# Designing a minibinder for a bacterial winged helix-turn-helix transcriptional regulator

Target sequence: MKPSPSTEDGLAWAPDPNATMGSLTGTLSSLLRIPFEAQASRVYKALATSGYPEIREAHGAVFRHLPLVGASVSDLARRAGMAKQSMGYLVDSLVSLGYLEIRKDPSDRRVNIVQMSPKGIEMMRIATDIGKRIENEWAERMGVVEMGSLRALLKLLASSIPDLANADADPETRPPADVSSN

Starting binder: RGSFFKSRAEMEEHFELLVEFVLSAADLSGDEDDVAEAREIVARLLPHFISTSPFDTSGLRAIYRRAMS

Folding the sequences together gives this model.
Amino acid sequence: MKPSPSTEDGLAWAPDPNATMGSLTGTLSSLLRIPFEAQASRVYKALATSGYPEIREAHGAVFRHLPLVGASVSDLARRAGMAKQSMGYLVDSLVSLGYLEIRKDPSDRRVNIVQMSPKGIEMMRIATDIGKRIENEWAERMGVVEMGSLRALLKLLASSIPDLANADADPETRPPADVSSN
Amino acid sequence: RGSFFKSRAEMEEHFELLVEFVLSAADLSGDEDDVAEAREIVARLLPHFISTSPFDTSGLRAIYRRAMS
Repeated sequence: MKPSPSTEDGLAWAPDPNATMGSLTGTLSSLLRIPFEAQASRVYKALATSGYPEIREAHGAVFRHLPLVGASVSDLARRAGMAKQSMGYLVDSLVSLGYLEIRKDPSDRRVNIVQMSPKGIEMMRIATDIGKRIENEWAERMGVVEMGSLRALLKLLASSIPDLANADADPETRPPADVSSN
Repeated sequence: RGSFFKSRAEMEEHFELLVEFVLSAADLSGDEDDVAEAREIVARLLPHFISTSPFDTSGLRAIYRRAMS
């Protein structure tokens, strides 16, 4: 990674005309967001040509946070940090497209449980494969050893966060170790 | 106590797809810790499906054994 231009006279250089409030902070979350969003963008574009043209990047909020055994829309919204109504729109769209199913909770028929459909699971398998191929491409550019070290450090960071350290005790409470600022 | 699934076949198909997804995603990482975690996740999925099933569960157990072999 190249260093920033010198600030010998105390004037900071802002080299990117597309800089955003988030990209200028230099925080860890800003650094993590760049590769996360770059990979996500490429995955959704590739999904469109792999038989899934209806899937949009915004739907990722559902797929990243939906437990394997399903969840209510309210619980899914909480996990994703979204208002229930906003999550409901995403869920309804994905149900109508055949990627999600809604079924009554057997233990409380007043509660609807959202679950991935078979079509949705197959789409996620393809998305995961595409994502891994992108990571391998990046490893070829930045170095395979360096990518391996990055992955190990990200896992260490995730296990060091108190809320994430408890995630293994209850599969319904936390998404996997995705520490993006979203 | 109803079932999420309309039939035993639908339940078994869903379970198998989830198991295959979890295990294949871990294999793509190439990290033995990810594989171990995935196997623990699958081990927890089986009793969840069994405890919520109104159907015979021998097919779920067969899918599990085949995947975990």

All structures and binding effects described here are computed predictions, and only experiments could confirm them.

## Trial 1

Q: What does L45Y, in the binder's second helix, do to the starting design?

A: Predicted affinity is lower. L45 rests against target L68. The tyrosine keeps that contact and reaches target V69, but binder V22 loses its own contact with L68. The larger ring may crowd this small hydrophobic patch. The starting sequence remains the working design.

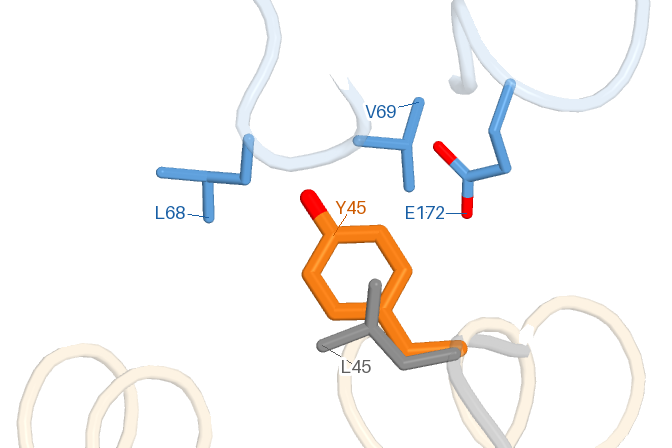
L45Y beside target L68 and V69, with the old side chain in gray, the new one in orange and target residues in blue. Dashes in these pictures mark polar contacts in a single prediction; some don't hold up in repeat predictions, and the text doesn't count them.

## Trial 2

Q: How does the binder respond to L17Q and F21H in its first helix, together with D31P in the following loop?

A: The combination is predicted to impair binding and is dropped. Q17 still lies against target P118 and I121, adding a hydrogen bond to the P118 backbone, while H21 keeps the phenylalanine's contacts with target M124 and R125. P31 cannot maintain the aspartate's salt bridge to target K155.

Elsewhere, binder S24 gains a backbone hydrogen bond with target K132, but binder H14 loses target I121, and binder L28 loses target T128 and D129. Both the missing charge and the more polar packing surface could hurt, though their effects cannot be separated.

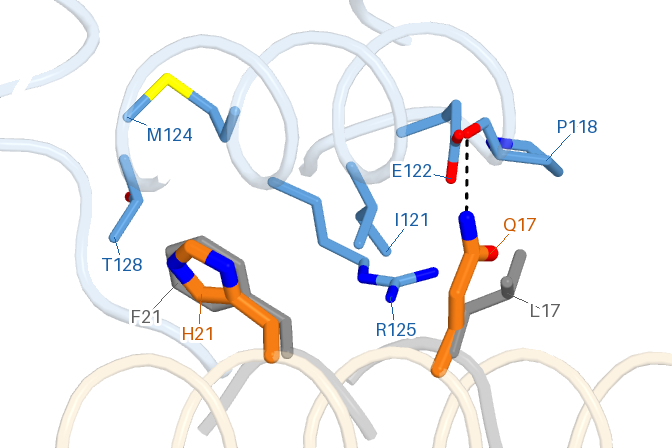
L17Q and F21H near target P118, I121, M124 and R125.

## Trial 3

Q: What follows when E37Q removes a negative charge from the binder's second helix?

A: Predicted affinity is essentially unchanged. Neither side chain makes a lasting contact with the target, so the charge probably contributes little to the interface. The working design keeps E37.

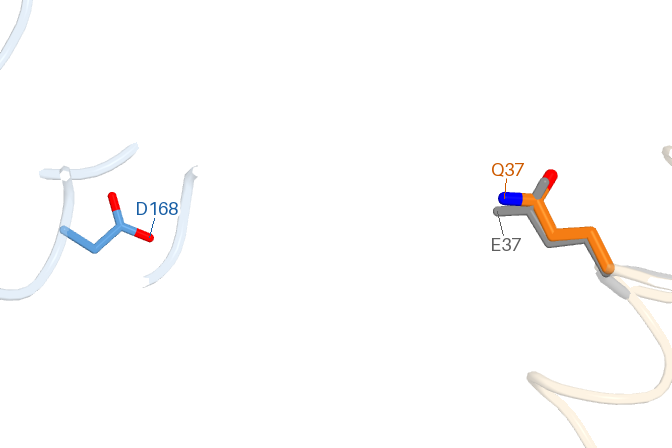
E37Q with target D168.

## Trial 4

Q: What is the effect of F4R in the binder's N-terminal loop?

A: This mutation is predicted to improve binding. F4 lies against target R103 and I113 and forms a backbone hydrogen bond with R103. Arginine preserves these interactions, adds packing against target P106 and hydrogen-bonds to the backbone of target V69. Binder H14 loses contact with target I121.

Arginine seems suited to this site because its long stem can pack while its polar tip reaches a backbone carbonyl. F4R joins the working design.

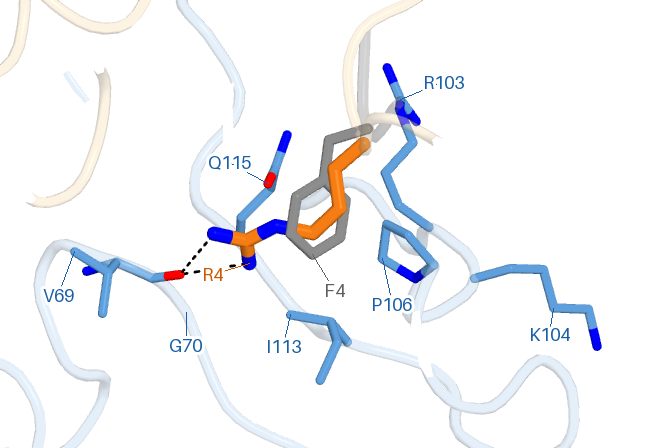
F4R among target V69, R103, P106, I113 and Q115.

## Trial 5

Q: How does H48F, in the binder's second helix, compare with the working design?

A: It leaves predicted affinity about the same. Both rings sit against target V69, which suggests that either can cover it. Other contacts shift without a net benefit: binder R4 trades packing on target R103 for a backbone hydrogen bond with target Q115, binder E13 meets target P118, and binder E20 forms a salt bridge with target R125. H48 stays.

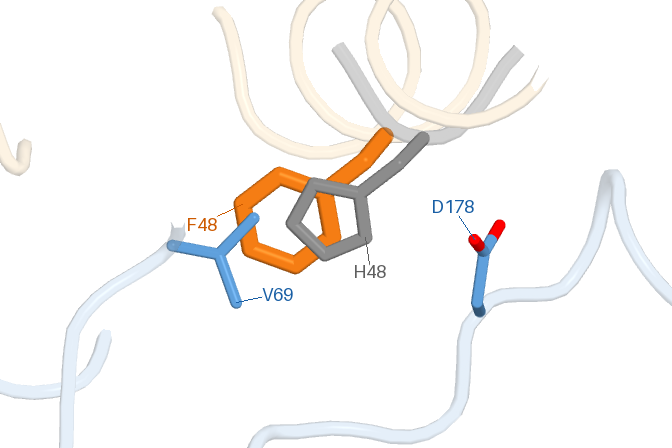
H48F with target V69 and D178.

## Trial 6

Q: What happens when E13S shortens a side chain in the binder's first helix?

A: There is little change in predicted affinity. E13 only grazes target P118, and serine has no persistent partner. Binder H14 also stops packing against target Q115, at no evident cost. Position 13 appears peripheral, and the mutation is not kept.

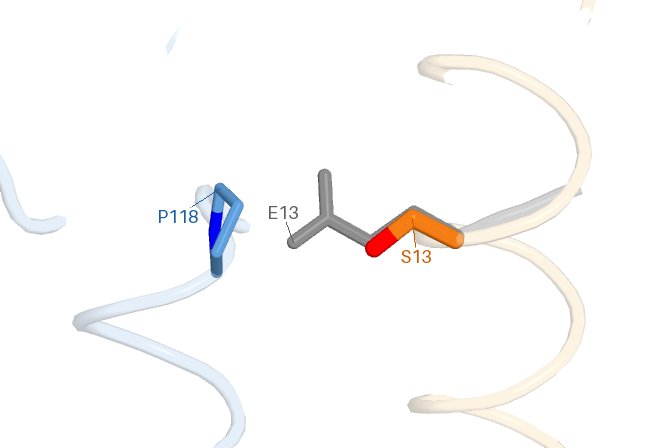
E13S beside target P118.

## Trial 7

Q: What comes of adding a hydroxyl to the binder's first helix with F21Y?

A: Predicted affinity holds roughly steady. Tyrosine lies against target M124 and R125 just as phenylalanine does. The shared aromatic ring probably does the work, with the hydroxyl tolerated but finding no partner here. The working design is unchanged.

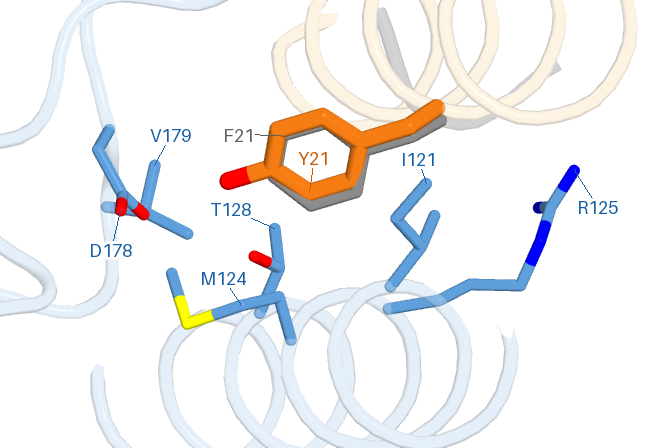
F21Y near target I121, M124, R125 and T128.

## Trial 8

Q: How does the binder fare with L45V in its second helix?

A: The mutation is predicted to leave binding much as it is. Valine retains the contact with target L68 and adds target V69. Tyrosine reaches the same residues in trial 1 yet fares worse, so fitting without crowding may matter more than touching V69. L45 is retained.

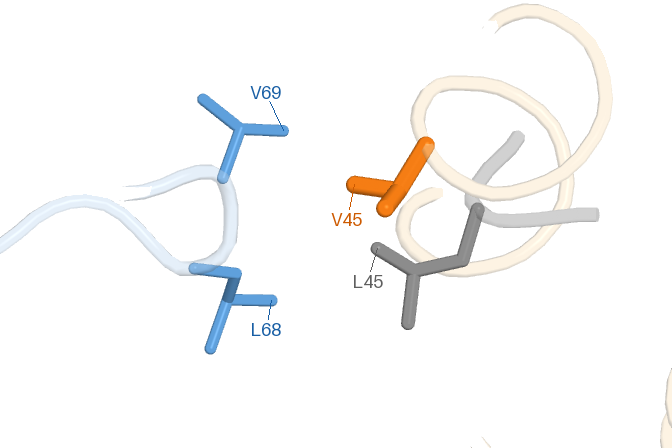
L45V beside target L68 and V69.

## Trial 9

Q: What does L17V do in the binder's first helix?

A: Predicted affinity is lower. Leucine spans target P118 and I121, whereas the shorter valine reaches only I121. Binder E13 picks up P118 and binder F21 picks up I121, but binder R4 loses target I113 and binder L45 loses target L68.

Leucine's reach probably helps seat the helix, and valine's β-branching is also less favorable in helices. The working design keeps L17.

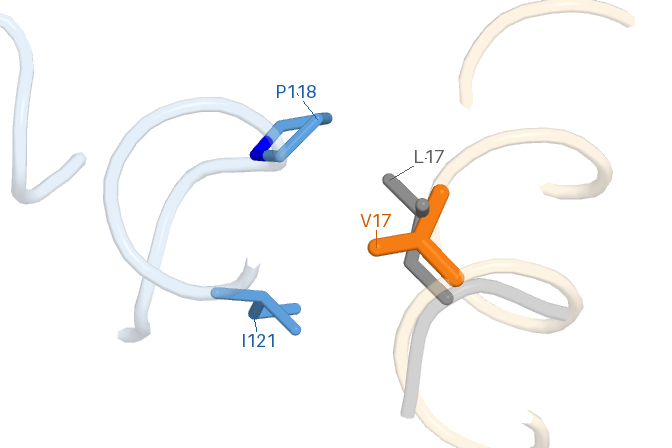
L17V facing target P118 and I121.

## Trial 10

Q: What results from combining G2R in the binder's N-terminal loop with L17I and L18V in its first helix?

A: Predicted affinity is much lower, and the mutations are discarded. In the working design, G2 brushes target P106, L17 covers target P118 and I121, and L18 contacts target L68 and I121. The mutant cannot be placed reliably on the target, so its contacts are unknown.

Neighboring β-branched residues could disturb the helix or its packing, and replacing glycine could restrict the loop. No single mutation can be blamed.

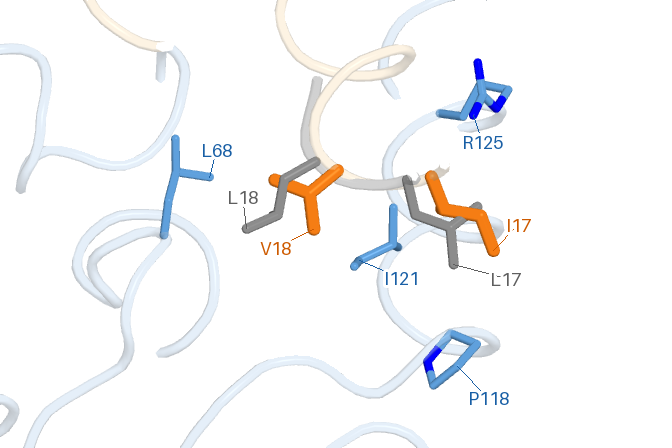
L17I and L18V with target L68, P118, I121 and R125.

## Trial 11

Q: What is the joint effect of F5W in the binder's N-terminal loop, F21Y in its first helix and T52A in its second?

A: Together they are predicted to improve binding, and all three enter the working design. W5, like F5, only skims target Q115. Y21 keeps the contacts with target M124 and R125, and position 52 has no stable target contact before or after. Binder R4 exchanges packing on target R103 for a backbone hydrogen bond with target Q115.

These contacts do not explain the gain: the same R4 shift brings no net benefit in trial 5. F21Y alone is neutral in trial 7, which points to F5W, T52A or some combination of the mutations.

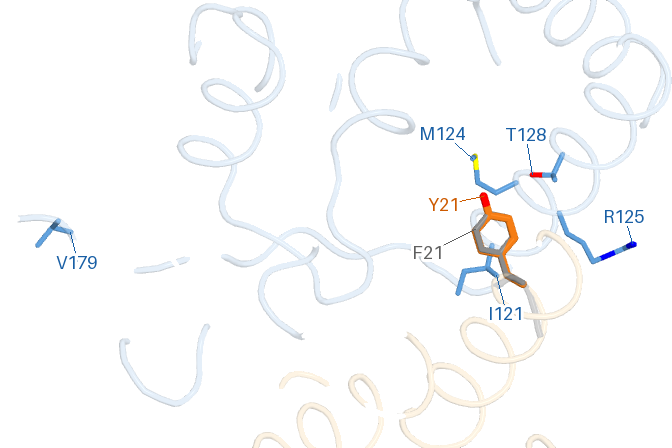
F21Y, one of this trial's mutations, near target M124, R125 and T128.

## Trial 12

Q: How does S24H, in the binder's first helix, affect the complex?

A: Predicted affinity is higher. Serine makes only a glancing contact with target R125. Histidine packs against target R125 and D129 and hydrogen-bonds to both.

These oppositely charged residues lie a turn apart on a target helix. An imidazole ring can both donate and accept hydrogen bonds and extends farther than serine, which probably explains the fit. S24H is carried forward.

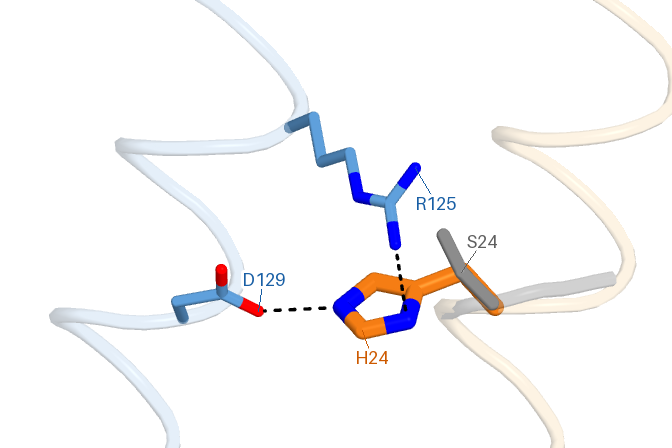
S24H beside target R125 and D129.

## Trial 13

Q: What does E12N change in the binder's first helix?

A: It makes no appreciable difference to predicted affinity. Neither glutamate nor asparagine engages the target consistently, so the shorter, neutral side chain has no evident interaction to gain or lose. The working design keeps E12.

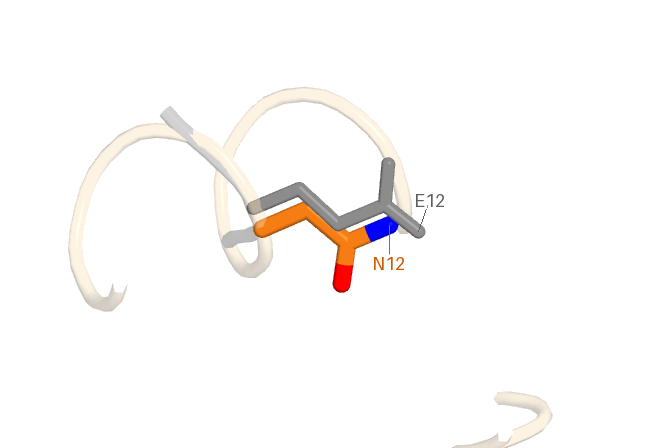
E12N, with no target residue near enough to be drawn.

## Trial 14

Q: What happens with L28P, toward the end of the binder's first helix?

A: The mutation is predicted to impair binding. L28 packs against target T128 and K132 and makes a backbone hydrogen bond with K132. Proline holds none of these contacts. Binder H24 and A25 gain backbone hydrogen bonds with K132, but apparently do not compensate.

Proline lacks both leucine's reach and a backbone NH, so it probably removes packing and distorts the end of the helix. L28 stays.

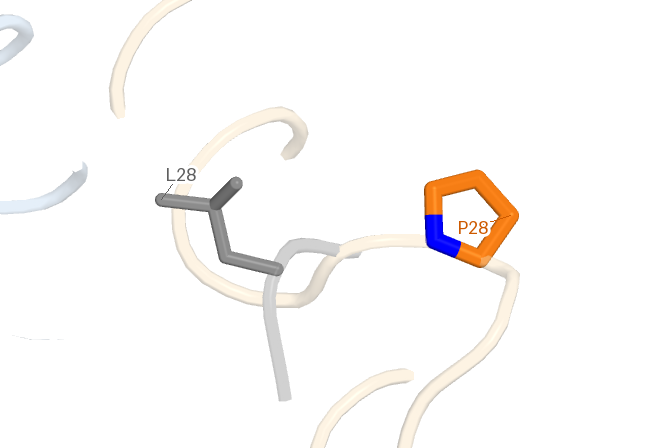
L28P, with the old binder laid onto the new pose and no target residue close enough to be drawn.

## Trial 15

Q: What is the effect of R8E, a charge reversal early in the binder's first helix?

A: Predicted affinity stays about level. Neither residue has a regular partner on the target, which likely explains why the sign of the charge matters so little. The mutation is not adopted.

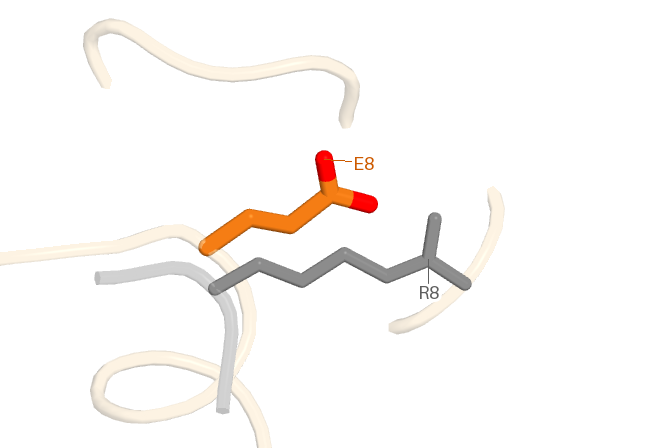
R8E, with no target residue within drawing range.

## The final design

The best design is the one reached in trial 12, carrying F4R, F5W, F21Y, S24H and T52A. Its predicted affinity is much higher than that of the starting binder, and its interface is modelled with confidence.

Final binder: RGSRWKSRAEMEEHFELLVEYVLHAADLSGDEDDVAEAREIVARLLPHFISASPFDTSGLRAIYRRAMS

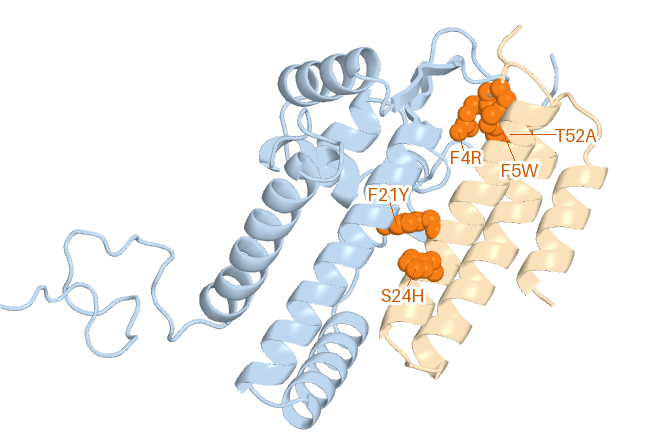
The final complex, with the target in pale blue, the binder in pale orange and side chains that differ from the start as orange spheres.

## What the target wants from a binder

The predictions favor a hydrophobic face on the binder's first helix, laid along the target helix running from P118 to K132. Binder L17 covers target P118 and I121, L18 joins I121 to L68, and L28 meets T128 and K132. Position 21 accepts phenylalanine or tyrosine against target M124 and R125, and in the final model Y21 also hydrogen-bonds to target T128. Binder V22, L45 and H48 cover target L68 and V69, with leucine or valine tolerated at 45 and histidine or phenylalanine at 48.

Around this core, the predictions favor polar side chains long enough to both pack and hydrogen-bond: arginine at binder position 4, reaching the target's V69 backbone and Q115, and histidine at 24, bridging target R125 and D129. Acidic binder residues supply salt bridges, E10 to target R103, D31 to K155, and D34 to R151 and K155, although none is tested alone.

The predictions argue against tyrosine at binder position 45, valine at 17 and proline at 28, and against the combinations L17Q/F21H/D31P and G2R/L17I/L18V. The substitutions tried at peripheral positions 8, 12, 13 and 37 offer little expected gain.